The target is a DUF2251 domain-containing protein from Rhodanobacteraceae.

Target sequence: MTNNDIFESQVNSDGSRAGVYEHDDDVGYFYLYDLTRTEGQKVTAAIRVSVGPFRYSLDDLAIRWSGNERFVGLFIKNQLCAVFDAKSHEAFGGESEHSGSIPESIKNTFKTP

Starting minibinder sequence: SLERLLEILASLMQLAASENASPDVVDAMYFRYRKLRRIVPDREERKERLSEYLEGASPATRELFEKVMAQ

The two are predicted to dock like this:
Amino acid sequence: MTNNDIFESQVNSDGSRAGVYEHDDDVGYFYLYDLTRTEGQKVTAAIRVSVGPFRYSLDDLAIRWSGNERFVGLFIKNQLCAVFDAKSHEAFGGESEHSGSIPESIKNTFKTP
Amino acid sequence: SLERLLEILASLMQLAASENASPDVVDAMYFRYRKLRRIVPDREERKERLSEYLEGASPATRELFEKVMAQ
């Protein structure tokens, strides 16, 4: 069994921002990156998504930007688990005690084909 | 990789030092630091390696850095 960290990302259309999921041995975090910032300053939001070993395949994981690119979402097994508002840097969902649930209006931004 | 860990830890620390930082950011910072402690057990080496990513950091970030490194 490998002990490799999982690091998956999805850059938006102009390359300025990314959603990033990192899972190591014990926990998975979803991050919002501003790629225009200098090294060591790029993360602008973070939310805890899971606890314990990664139990999914990489094929189960997807990071998607909404059509208007305001929101970036983490999907596990086709379920939206966490979202960032890339404009406000606000986080929703995950297994955080400090973020609210994902508003239905935001969920609807990911249902557009 | 160690370089990726150091970059993200430095970024989280600078974000955590900002006004109105989310508790999730602070939690992520301490969780990442626990991993750094496991893979680089020597405290002075951890300080040296992480400080390379904090050049030009604000006084608030420097204060948080010293607090975290003391653990």

All structures and effects described here were computed with a prediction model, not measured, and real binding may differ.

## Step 1: R38K

The R38K variant was predicted to bind about as well as the starting design and was not kept. Arg38, on the binder's second helix, only grazed target Asp24, and lysine only grazed target Asp25. Neither positive side chain really engaged this acidic loop.

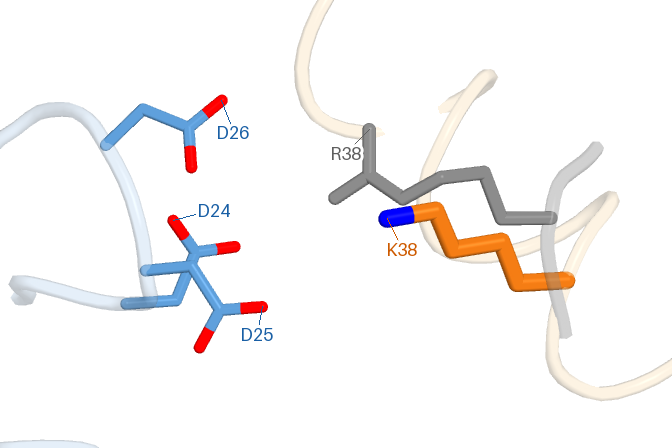
R38K near target Asp24, Asp25 and Asp26, with the old side chain gray, the new one orange and target residues blue. Here and below, any dashes link polar atoms that lie close in one sampled model; the text goes by what most predictions agree on, which may be fewer bonds.

## Step 2: F31H

The predicted effect of F31H on binding was favorable, making this the best design so far. On helix 2, Phe31 had rested against target Asp24, Val27 and Tyr29. Histidine kept the Val27 and Tyr29 contacts and hydrogen-bonded to Asp24, while binder Asp24 and Asp27 gained polar contacts with target Arg48. A side chain less bulky and greasy than phenylalanine may suit the edge of the acidic loop.

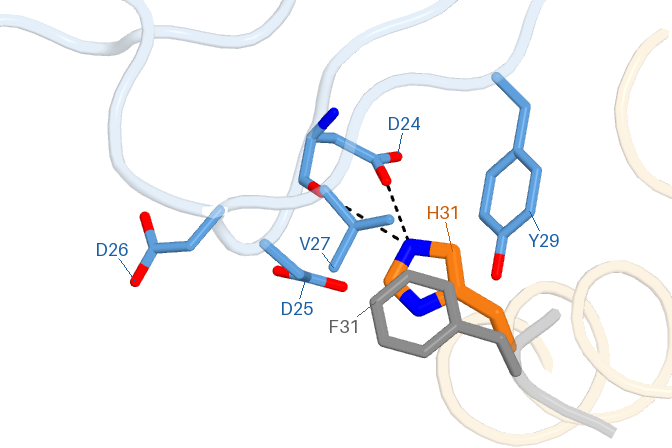
F31H with target Asp24, Asp25, Asp26, Val27 and Tyr29.

## Step 3: Y53F

In the computational screen, Y53F left binding essentially unchanged and was dropped. Both rings at this helix 3 position lay against target Glu39, suggesting that the tyrosine hydroxyl contributed little.

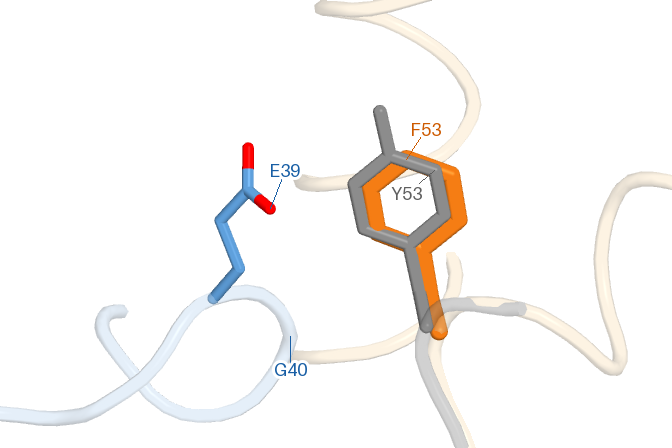
Y53F beside target Glu39 and Gly40.

## Step 4: A28F

The A28F variant was expected to bind about as well as the best design so far, so alanine stayed. Ala28, on helix 2, touched target Tyr29, and phenylalanine also reached target Tyr31 and Ala46. However, binder Leu12 and Tyr53 lost their packing, which may have offset the gain.

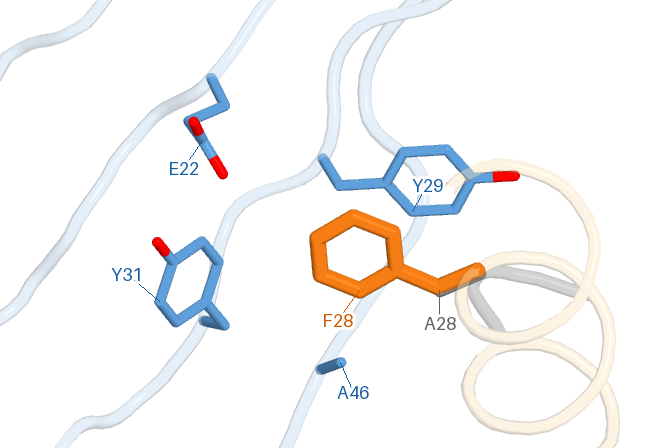
A28F among target Glu22, Tyr29, Tyr31 and Ala46.

## Step 5: A10Y

A10Y had no clear effect on modelled binding and was set aside. On helix 1, tyrosine covered target Gly40, which alanine had only brushed. Binder Glu7 and Gln14 lost their hydrogen bonds to that glycine's backbone, so contacts seem to have been traded rather than added.

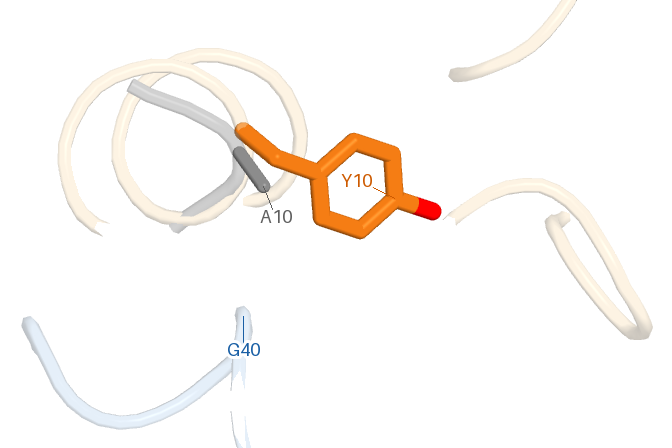
A10Y next to target Gly40.

## Step 6: K35R

K35R was predicted to strengthen binding and was carried forward with F31H. In the best design so far, Lys35 on helix 2 had made only marginal contact with target Asp5 and Asp24. Arginine formed salt bridges with both and with target Asp25. Its broad guanidinium group can serve several carboxylates at once, a likely advantage in this acidic cluster.

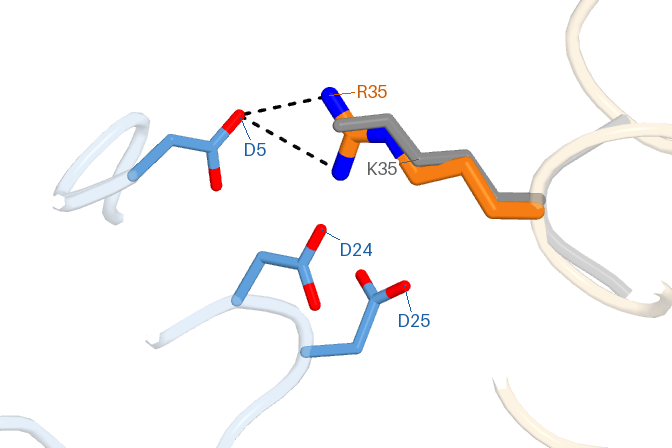
K35R with target Asp5, Asp24 and Asp25.

## Step 7: Q14R

The Q14R variant was computed to bind better and became the best design so far. Gln14, on helix 1, had hydrogen-bonded to the backbone of target Gly40. Arginine preserved that bond and also lay against target Gln41, so its extra length probably improved the fit to this loop.

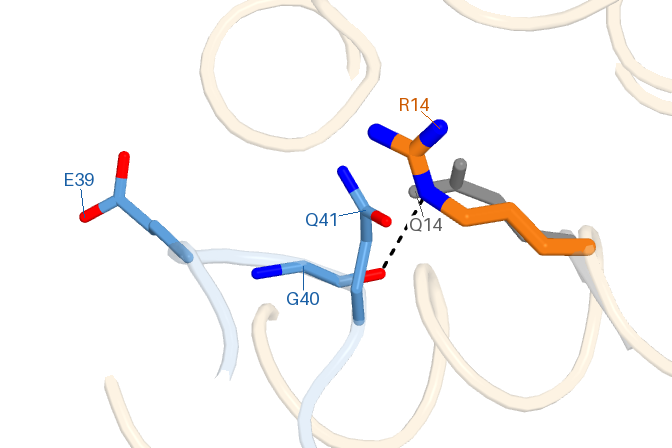
Q14R beside target Glu39, Gly40 and Gln41.

## Step 8: H31L

The predicted effect of H31L was neutral, and histidine was retained. Leucine still packed against target Val27 and Tyr29 but gave up the hydrogen bonds to target Asp24 and the contact with target Asp25. Those bonds were apparently dispensable, so they may not explain histidine's earlier advantage over phenylalanine.

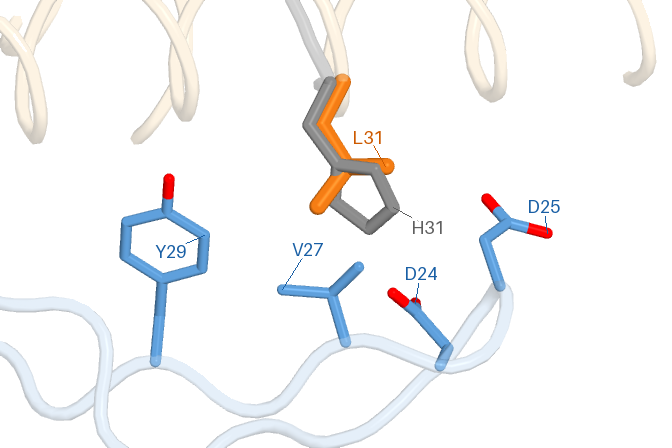
H31L with target Asp24, Asp25, Val27 and Tyr29.

## Step 9: Y53E

In the screen, Y53E weakened predicted binding and was discarded. Tyr53 had covered target Glu39 and Gly40, whereas glutamate hardly reached Gly40. Binder Glu7 also lost its hydrogen bonds to the loop backbone and sat near the like-charged Glu39. Removing the ring and adding negative charge could both have contributed.

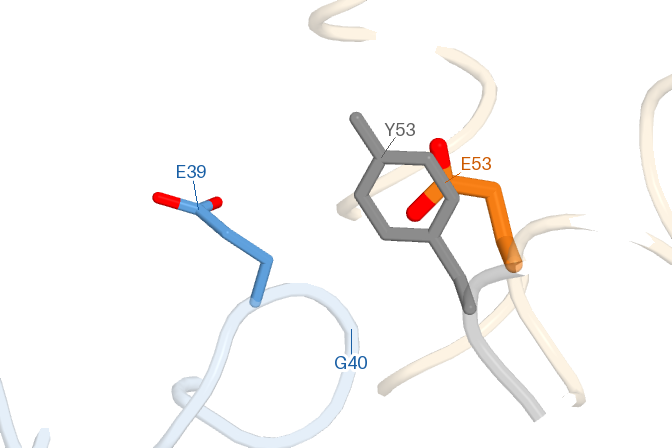
Y53E beside target Glu39 and Gly40.

## Step 10: H31K

The H31K variant was expected to bind about as well as the best design so far and was not adopted. Like leucine, lysine kept the packing on target Val27 and Tyr29 without histidine's bonds to target Asp24. Its positive charge found no salt bridge, despite the nearby acids.

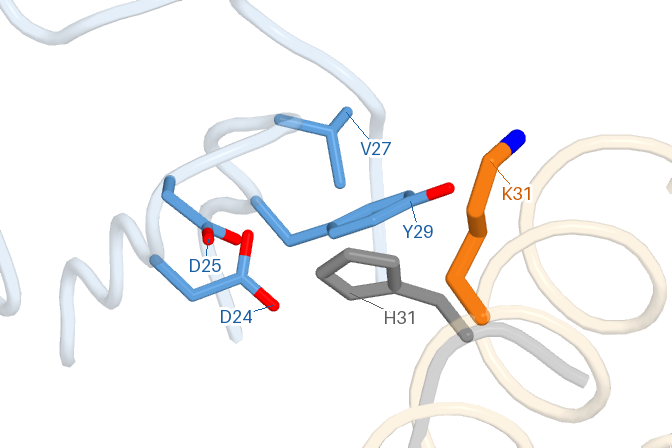
H31K with target Asp24, Asp25, Val27 and Tyr29.

## Step 11: R35F

The modelled effect of R35F on binding was unfavorable, so arginine remained. Phenylalanine merely leaned on target Asp24, giving up the salt bridges to it and to target Asp5. Binder His31 also lost some contact with the acidic loop. This supported the idea that position 35 works through charge pairing.

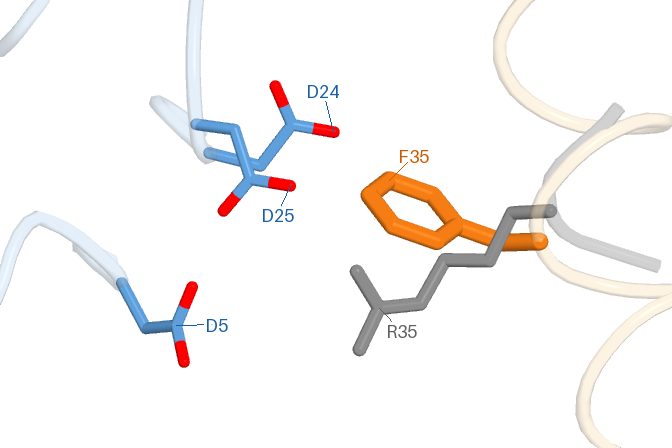
R35F with target Asp5, Asp24 and Asp25.

## Step 12: L15F

L15F was predicted to weaken binding greatly and was rejected. Leu15, on helix 1, had packed against Thr44 in a target strand. Phenylalanine touched both Thr44 and target Ala45, while binder Asp24 lost contact with target Ile47. These small changes did not account for so large a drop, though the rigid ring may have been too bulky to seat well.

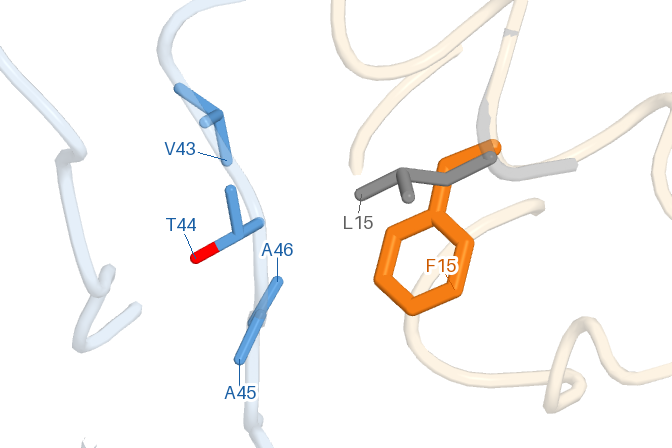
L15F against target Val43, Thr44, Ala45 and Ala46.

## Step 13: A28V

The A28V variant was computed to bind about as well as the best design so far and was not kept. Valine extended alanine's contact with target Tyr29 to target Ala46, Ile47 and Arg48, but binder Glu7 lost its backbone bonds to target Gly40 and Gln41. As with phenylalanine here, added packing came with losses elsewhere.

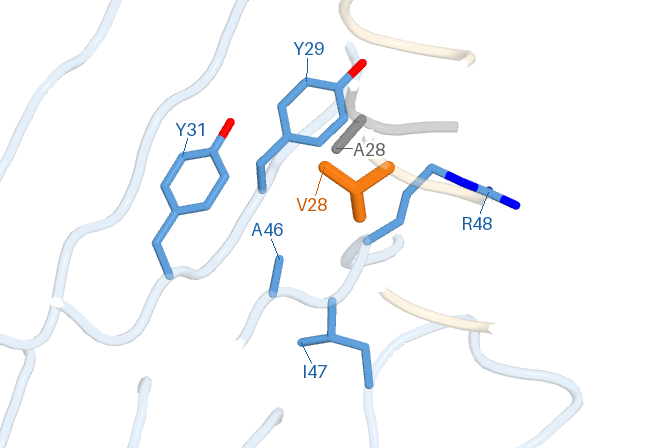
A28V among target Tyr29, Tyr31, Ala46, Ile47 and Arg48.

## Step 14: R32Q

R32Q had a favorable effect on predicted binding and joined the best design so far. Arg32, on helix 2, had formed salt bridges with target Glu22 and Asp24. Glutamine instead hydrogen-bonded to target Glu22 and Tyr31, and binder Arg35 gained a salt bridge to Glu22. A shorter, neutral neighbor may have given Arg35 better access to the acids, outweighing contacts lost by binder His31 and Arg38.

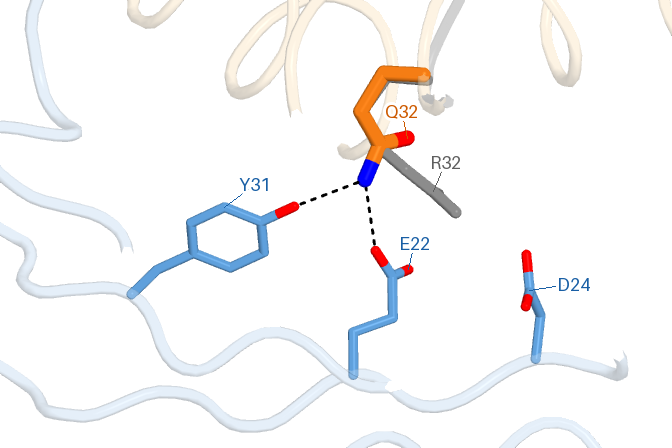
R32Q with target Glu22, Asp24 and Tyr31.

## Step 15: Y53F

Screened again in the updated design, Y53F was predicted to leave binding about the same, and tyrosine stayed. Either ring covered target Glu39 and Gly40, again pointing to the ring rather than the hydroxyl.

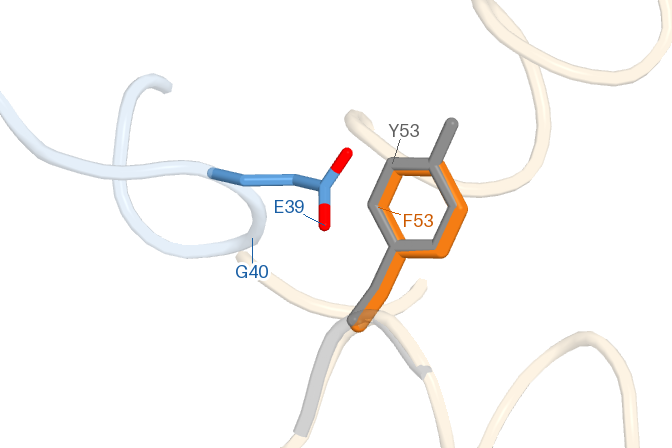
Y53F beside target Glu39 and Gly40.

## Step 16: L12A

The L12A variant was expected to bind about as well as the best design so far and was not taken up. Leu12, on helix 1, had touched target Tyr31, whereas alanine made no lasting contact. Binder Ile8 also packed on that tyrosine, perhaps making the leucine redundant.

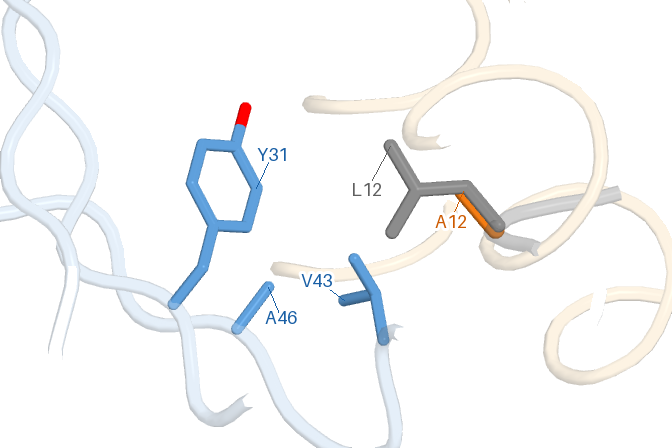
L12A near target Tyr31, Val43 and Ala46.

## The final design and what the predictions favor

The best design overall carried Q14R+F31H+R32Q+K35R. It was predicted to bind far better than the starting design, with a confidently modelled interface.

Final sequence: SLERLLEILASLMRLAASENASPDVVDAMYHQYRRLRRIVPDREERKERLSEYLEGASPATRELFEKVMAQ

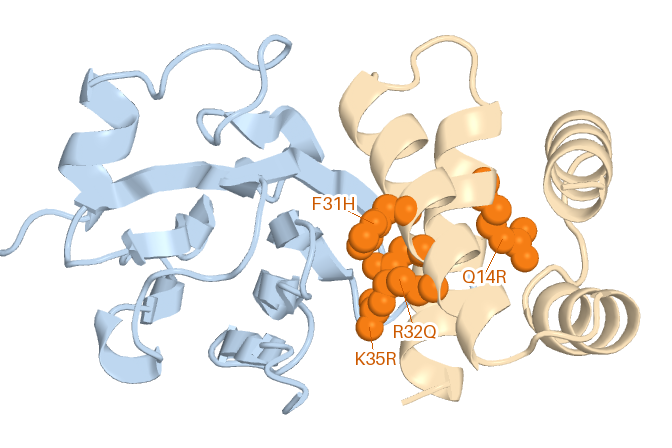
The final complex, with the target pale blue, the binder pale orange and side chains that differ from the start as orange spheres.

At the target's acidic patch of Asp5, Glu22 and Asp24, the predictions favor arginine at binder position 35 over lysine or phenylalanine, with a neutral, hydrogen-bonding glutamine at 32. Position 31 needs to pack on target Val27 and Tyr29: histidine outperformed phenylalanine, and leucine or lysine did about as well as histidine.

Along the target loop from Glu39 to Val43, they favor arginine at binder position 14 and an aromatic ring at 53. Binder Glu7 and Ser11 hydrogen-bonded to this loop's backbone, and binder Asp24 and Asp27 engaged target Arg48, though none of these was itself varied. Leucine appears to suit position 15, against target Thr44.

The predictions argue against phenylalanine at 15 above all, and also against glutamate at 53 and losing the positive charge at 35. Larger side chains at 10 and 28 added contacts without improving predicted binding.